The starting design was a 64-residue minibinder that sat against the edge of a β-sheet in its target, the chemotaxis protein CheX from Synergistales. All structures here are models, and every effect on binding is a prediction drawn from them rather than a measurement.

Target sequence: MELRETVPIAVKETLAMFNLSAQDAGEMEQGSLTSANQVNVLIGLTEGLRGNLMIGLSRSLAMTIASGMMGGMEVKEMDVMARSAIGELGNLVSASAVLKMEREETIQISPPTVAIGDRMFLMISRAPSTVIQFQVGSERLAIRFALE

Starting binder sequence: MAKVLKVNDAYVIPAENMELSIEPDEDDPGKYFLVANPDDDELKVQKGTKEEMEKEMERLKKEQ

The binder's second strand paired with a target strand through backbone hydrogen bonds, Tyr11 to target Met123 and Ile13 to target Phe121, and Ala15 continued the pairing to target Arg119. Binder Val7, Ala10 and Val12 covered a mostly nonpolar patch formed by target Leu42, Thr113, Ala115, Met120 and Ile124. Binder Met18, Leu43, Val45, Leu60 and Gln64 gathered around a second patch, made of target Leu33, Phe121 and Met123. Each variant was built on the running best and compared with it.

Once A15S/Q64M was introduced, the binder became a tighter binder in the prediction. Ser15, in the loop after the pairing strand, kept the backbone bond to target Arg119 and added a side-chain hydrogen bond to that residue's backbone. At the C-terminus, Met64 lay against target Phe121 as glutamine had, but lost a backbone bond to Arg119. Binder Asn8 also gained a hydrogen bond to target Asn52. Either the new hydroxyl or the greasier terminus could have helped, and both were carried forward.

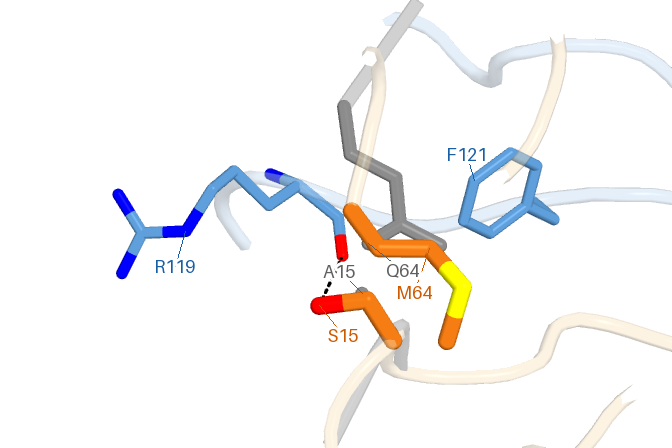
A15S/Q64M beside target Arg119 and Phe121, with old side chains in gray, new ones in orange and target residues in blue. These views use one predicted model apiece and draw its polar contacts as dashes; a bond that most other predictions lack is treated as absent in the text.

V45A on the binder left predicted binding flat against the running best. Val45, in the fifth strand, had touched target Leu33 and made a backbone bond to target Ser32, whereas alanine only grazed them. Binder Ala36 picked up Leu33, and the backbones of binder Glu42 and Lys44 bonded to target Arg126, which may have compensated. Valine stayed.

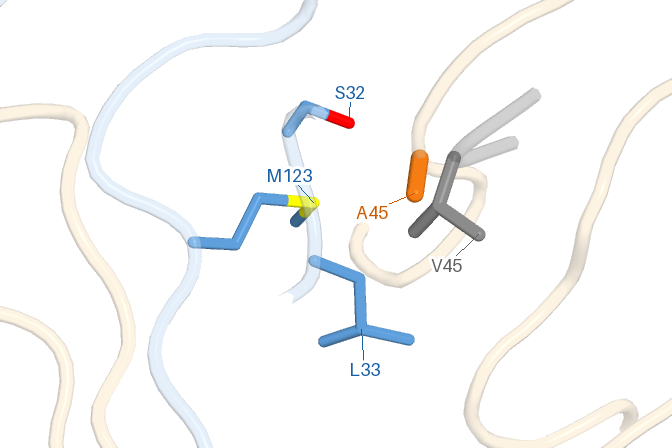
V45A with target Ser32, Leu33 and Met123.

Against the target, V12R/P14V/M64R made for a far worse binder in the modeling. No reliable bound arrangement emerged, so only the old contacts could be read. Val12 had rested on target Ala115 and Met120, and Met64 on target Phe121, so the variant put positive charges at two nonpolar contacts. That was a plausible cause, though the loss of Pro14 could also have mattered.

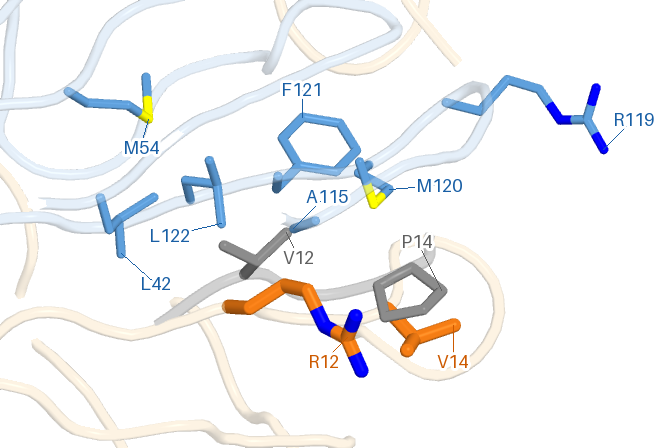
V12R and P14V with target Leu42, Met54, Ala115 and Arg119 through Leu122.

For the P38V variant, the interface with the target was predicted to bind better. Neither proline nor valine at this fourth-strand position made steady contact with the target, so contacts did not explain the gain. Valine favors β-strands and restores the backbone NH that proline lacks, and it may have steadied the binder's own sheet. The swap joined the running best.

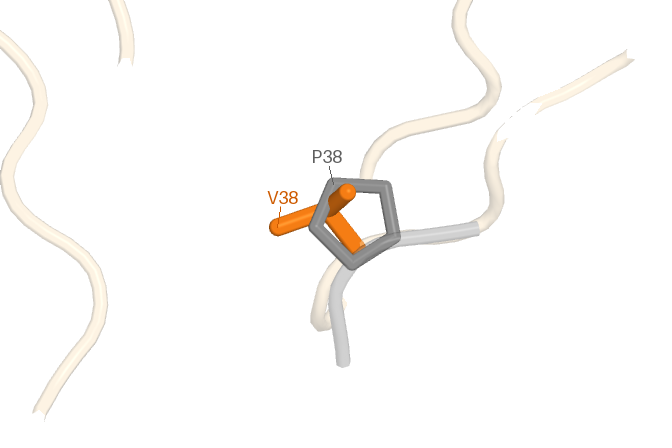
P38V, with no target residue close enough to be drawn.

Y11W/V12A left the binder's predicted hold on the target looser than that of the running best. Trp11 kept the backbone bond to target Met123 and leaned on that residue too. Ala12, however, hardly reached target Ala115 and Met120, which valine had covered, and binder Ser15 lost its side-chain bond to target Arg119. An underfilled patch at position 12 was a reasonable reading, but tryptophan was not tested alone. The pair was dropped.

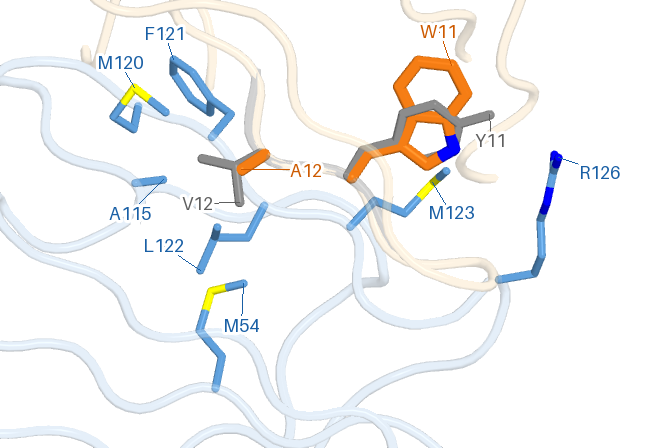
Y11W/V12A with target Met54, Ala115, Met120 through Met123 and Arg126.

With S15I/L60V introduced, the binder became a much weaker one by prediction. Ile15 kept the backbone pairing with target Arg119 but had no hydroxyl for the extra bond, and it brought branched bulk to the end of the pairing strand. Val60, in the helix, still touched target Phe121 and also met target Leu33. New bonds from binder Arg59 and Glu63 to the backbone of target Leu33 and Ser35 did not rescue the variant. Position 15 was the more obvious suspect, without being isolated.

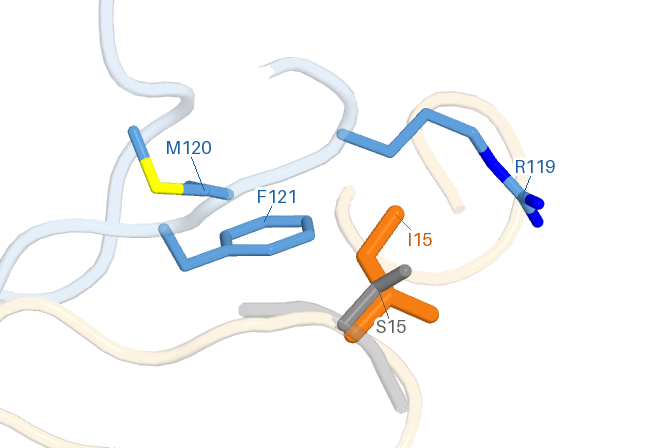
S15I with target Arg119, Met120 and Phe121.

A10E/L43E on the binder sent predicted binding far below the running best, and the complex could no longer be modeled with confidence. Ala10 had been tucked against target Leu42 and Ile124, and Leu43 against target Met123. A carboxylate pays heavily for leaving water when no partner awaits it, so either glutamate could have disrupted these nonpolar contacts.

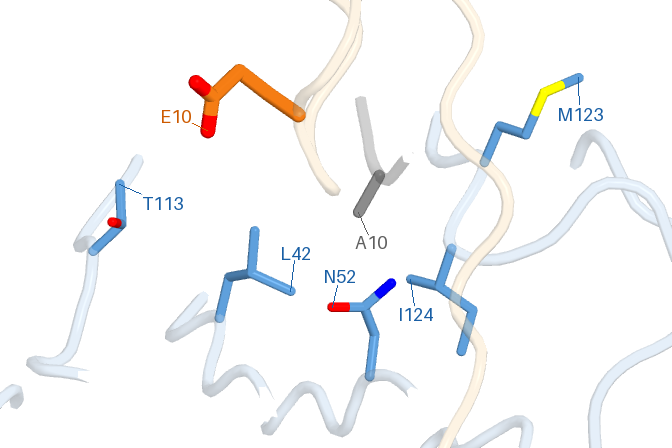
A10E, laid onto the earlier design's pose, with target Leu42, Asn52, Thr113, Met123 and Ile124.

Against the target, M18L made for an essentially unchanged binder in the prediction. Leucine at this loop position touched target Leu33 and Phe121 just as methionine had. The two are nonpolar and similar in size, and the site appeared to accept either. Methionine remained in the running best.

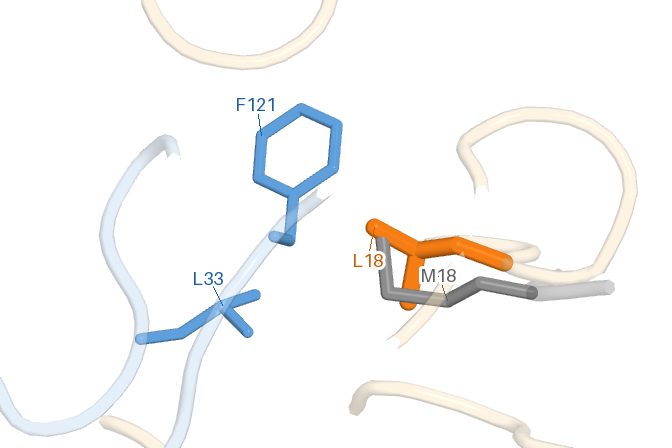
M18L between target Leu33 and Phe121.

For the E63L variant, the modeled interface bound no differently. Glu63, at the end of the helix, had hydrogen-bonded to target Ser35 and rested on target Phe121. Leucine gave up the bond and kept the ring contact, while binder Ser15 slipped off the ring. An exposed hydrogen bond competes with water and may have been worth little here. The swap was not adopted at this step.

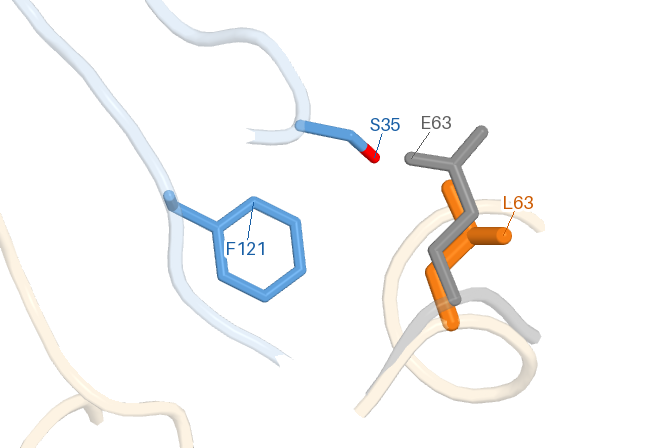
E63L with target Ser35 and Phe121.

L5I/K44P/E63L left the expected hold on the target tighter than the running best's. In the first strand, Ile5 settled onto target Ala115, which leucine had only brushed. Pro44 came into slight contact with target Met123 and Arg126, where lysine had made nothing steady. Leu63 again lost the bond to target Ser35 and stayed on Phe121, this time adding a backbone bond to target Arg119. Since E63L alone had been neutral, the gain probably needed Ile5, Pro44 or the combination. All three were carried forward.

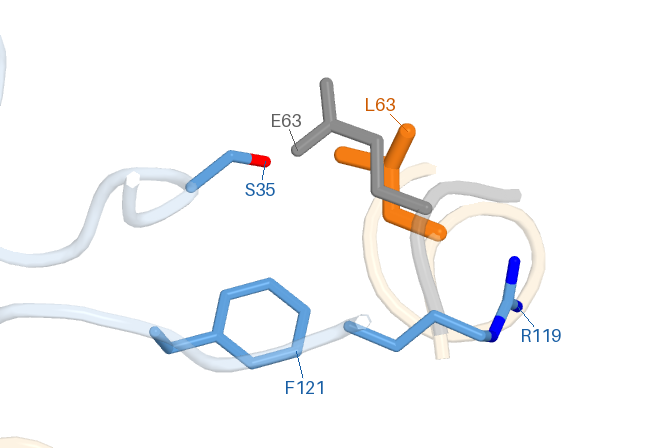
E63L with target Ser35, Arg119 and Phe121.

Once P14A was introduced, the binder was predicted to be far weaker. Proline and alanine alike only skimmed target Arg119 and Met120, and the one contact lost was between binder Val12 and target Leu122, which hardly accounted for so large a drop. Proline restricts the backbone, and here it lay between Ile13 and Ser15, both bonded to the target. It may have held that segment in the shape needed for pairing, so a residue with little direct contact could still matter greatly.

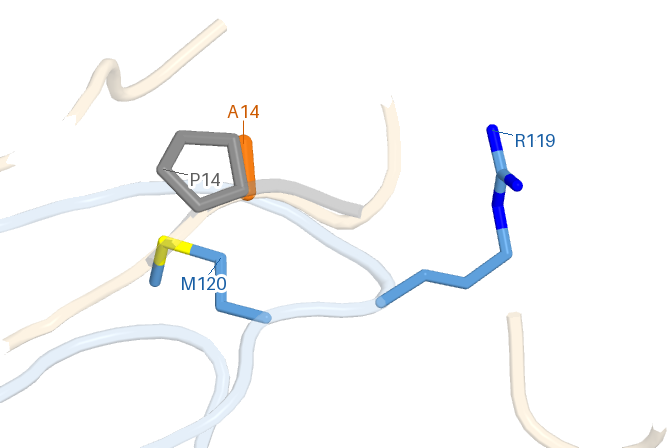
P14A beside target Arg119 and Met120.

K62Q/M64D on the binder gave predicted binding level with the running best. Lys62 had only just reached target Arg119, and glutamine made no lasting contact. Asp64 stayed against target Phe121 but lacked the backbone bond to Arg119 that Met64 made in the running best, while binder Ser15 regained the ring. The chain end therefore seemed able to tolerate a negative charge, perhaps because it remained exposed to water. Neither swap was kept.

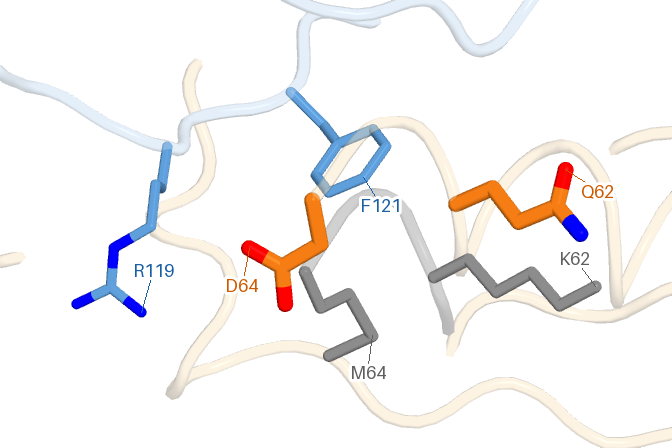
K62Q/M64D with target Arg119 and Phe121.

Against the target, I13V/L63D made for a much worse predicted binder. Val13 preserved the backbone bond to target Phe121. Asp63 still touched that ring and exchanged the backbone bond to target Arg119 for a bond to target Ser35, while binder Val12 lost target Leu122. Glutamate had done about as well as leucine at position 63, so charge alone was an unconvincing explanation. The shorter aspartate may have suited the helix poorly, or valine may have left a gap behind the pairing strand; the contacts did not settle it.

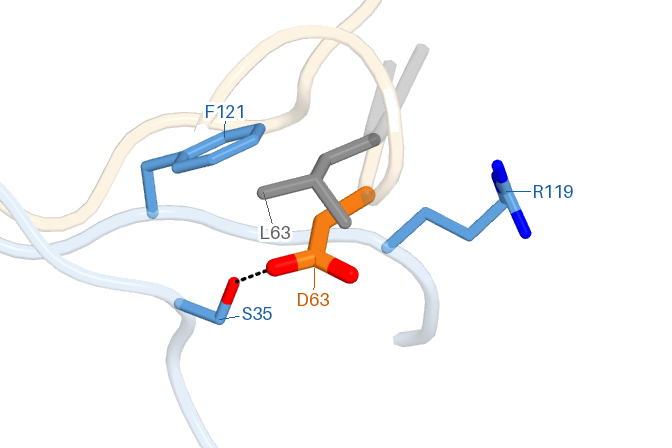
L63D with target Ser35, Arg119 and Phe121.

For the D9G/M18L variant, the computed interface bound better. Asp9, in the turn before the pairing strand, had sat near target Glu148, and glycine removed that meeting of like charges. Its neighbor Asn8 gained hydrogen bonds to the backbone of target Gly51 and, through its own backbone, to target Asn52. Binder Val45 also reached target Met123. Leu18 kept target Phe121 but left Leu33. M18L had been neutral in an earlier background, which pointed to glycine as the likelier contributor, through less repulsion or a more accommodating turn. Both swaps entered the running best.

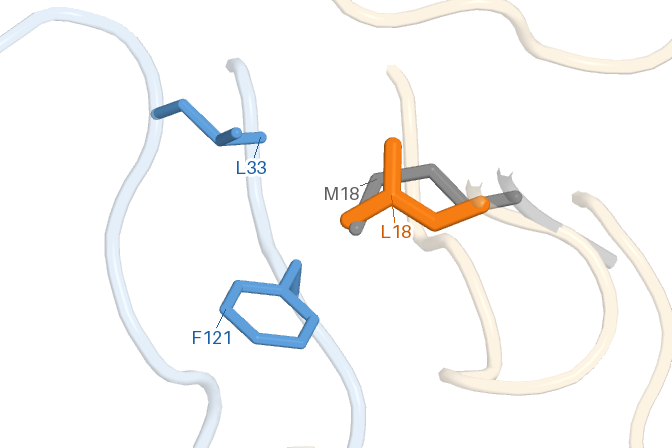
M18L with target Leu33 and Phe121.

E19G/V45A/Q46K left the predicted hold on the target as it was. Binder positions 19 and 46 had no steady contact with the target before or after. Ala45 lost target Met123 but retained target Leu33 and the backbone bond to Ser32, suggesting that valine's extra methyl groups contributed little. The running best stood.

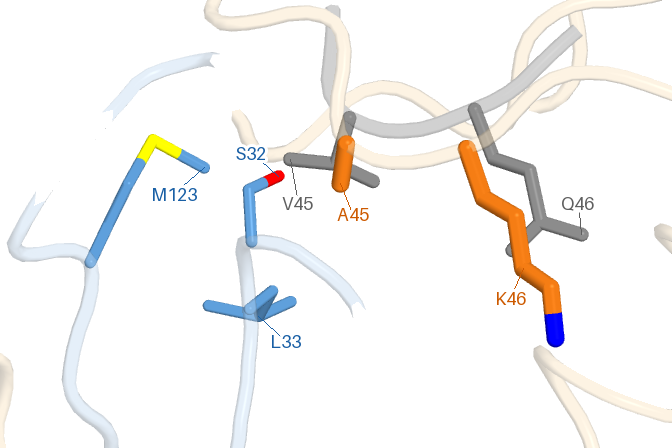
V45A and Q46K with target Ser32, Leu33 and Met123.

Once V7S/V45A/M57K was introduced, the binder was predicted to be neither tighter nor weaker. Ser7 largely gave up valine's contact with target Leu42, and Ala45 kept only its backbone bond to target Ser32. Position 57, in the helix, stayed clear of the target. Binder Asn8 moved against target Gly44 and binder Ala10 against target Asn52, possibly offsetting the losses. None of the swaps was retained.

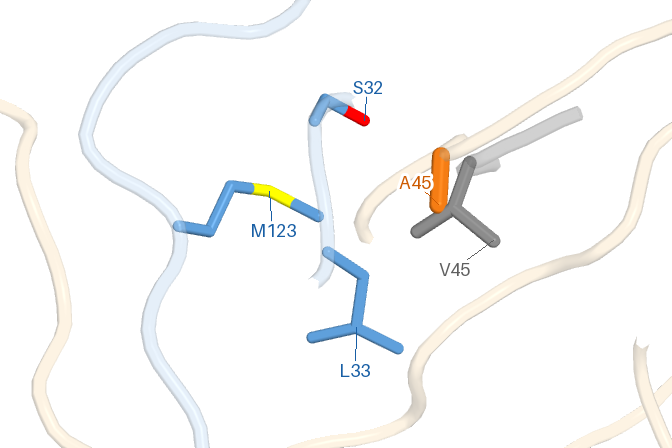
V45A beside target Ser32, Leu33 and Met123.

V7S/V45A on the binder kept expected binding flat against the running best, which also implied that M57K had mattered little. The same nonpolar contacts faded, while binder Asn8, Ile13 and Ala36 picked up target Gly44, Phe121 and Leu33, respectively. Both valines looked like rim positions whose neighbors could fill in for them, and both remained.

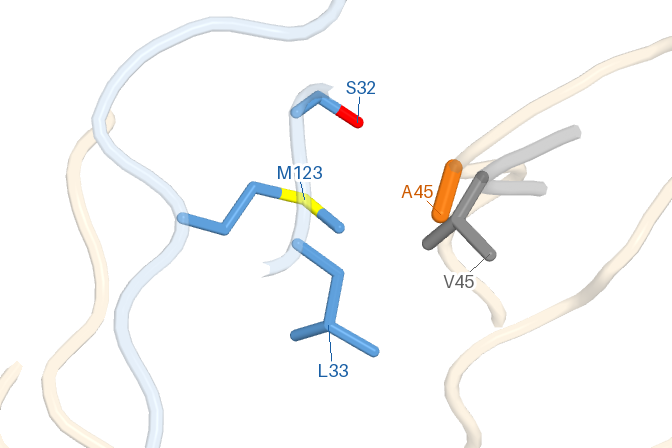
V45A near target Ser32, Leu33 and Met123.

Against the target, V45A/K47H made for a binder with about the same predicted strength. Ala45 held on to target Ser32 and Leu33 and let go of Met123. Neither lysine nor histidine at binder position 47 engaged the target steadily, consistent with the lack of effect. The running best did not change.

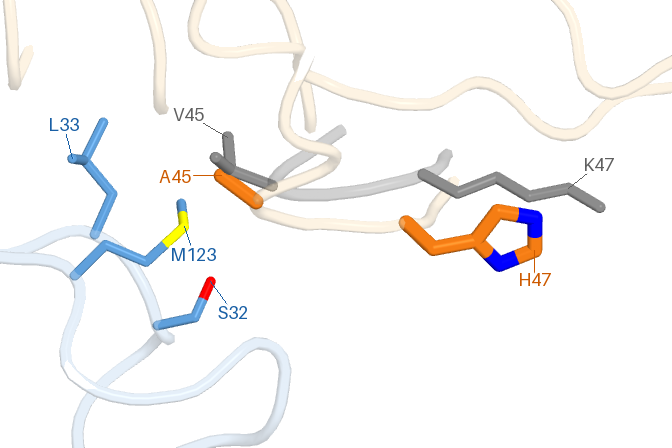
V45A/K47H with target Ser32, Leu33 and Met123.

For the V12Y variant, the interface was predicted to bind worse. Valine had covered target Ala115, Met120 and Leu122. Tyrosine kept Ala115 and Leu122, left Met120, and stretched to target Asn40 and Leu42, hydrogen-bonding to the latter's backbone. Binder Ile5 meanwhile lost Ala115, as though crowded out by the ring. Reaching more of the target did not mean a better fit, and together with the alanine and arginine variants this suggested a site suited to a medium, nonpolar side chain.

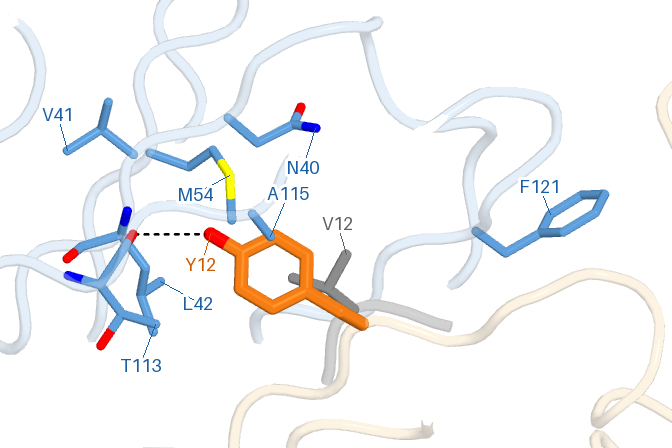
V12Y with target Asn40, Val41, Leu42, Met54, Thr113, Ala115 and Phe121.

The overall best was thus the design reached with D9G/M18L, carrying L5I/D9G/A15S/M18L/P38V/K44P/E63L/Q64M relative to the start. It was predicted to bind far better than the starting design, with a confidently modeled interface.

Final binder sequence: MAKVIKVNGAYVIPSENLELSIEPDEDDPGKYFLVANVDDDELPVQKGTKEEMEKEMERLKKLM

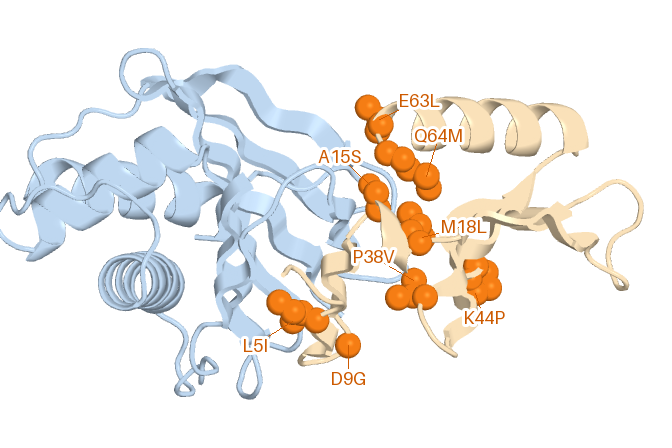
The whole final complex, with the target in pale blue, the binder in pale orange and the side chains that differ from the start as orange spheres.

For this target, the predictions favored a binder built around strand pairing, with the backbones of binder positions 11, 13 and 15 bonded to target Met123, Phe121 and Arg119. The best design supported that pairing with Ile13, the rigid Pro14 and a small hydroxyl at Ser15, and kept a strand-forming valine at position 38, away from the interface. Ahead of the strand, uncharged Gly9 accompanied hydrogen bonds from Asn8 to target Gly51 and Asn52.

Around the pairing, the models favored nonpolar side chains of modest size: Ala10 on target Leu42 and Ile124, Val12 on target Ala115, Met120 and Leu122, Ile5 on Ala115, and Leu43 on target Met123. Binder Leu18, Leu60, Leu63 and Met64 surrounded target Phe121, although the last two positions also accepted glutamate and aspartate, respectively. Binder positions 7 and 45 tolerated smaller residues. The clearest things to avoid were alanine in place of Pro14 and a large ring at position 12. On evidence from combined swaps, the predictions also disfavored charges at 10, 12 or 43, shrinking 12, a bulky branched residue at 15 alongside a shorter one at 60, and Val13 together with Asp63.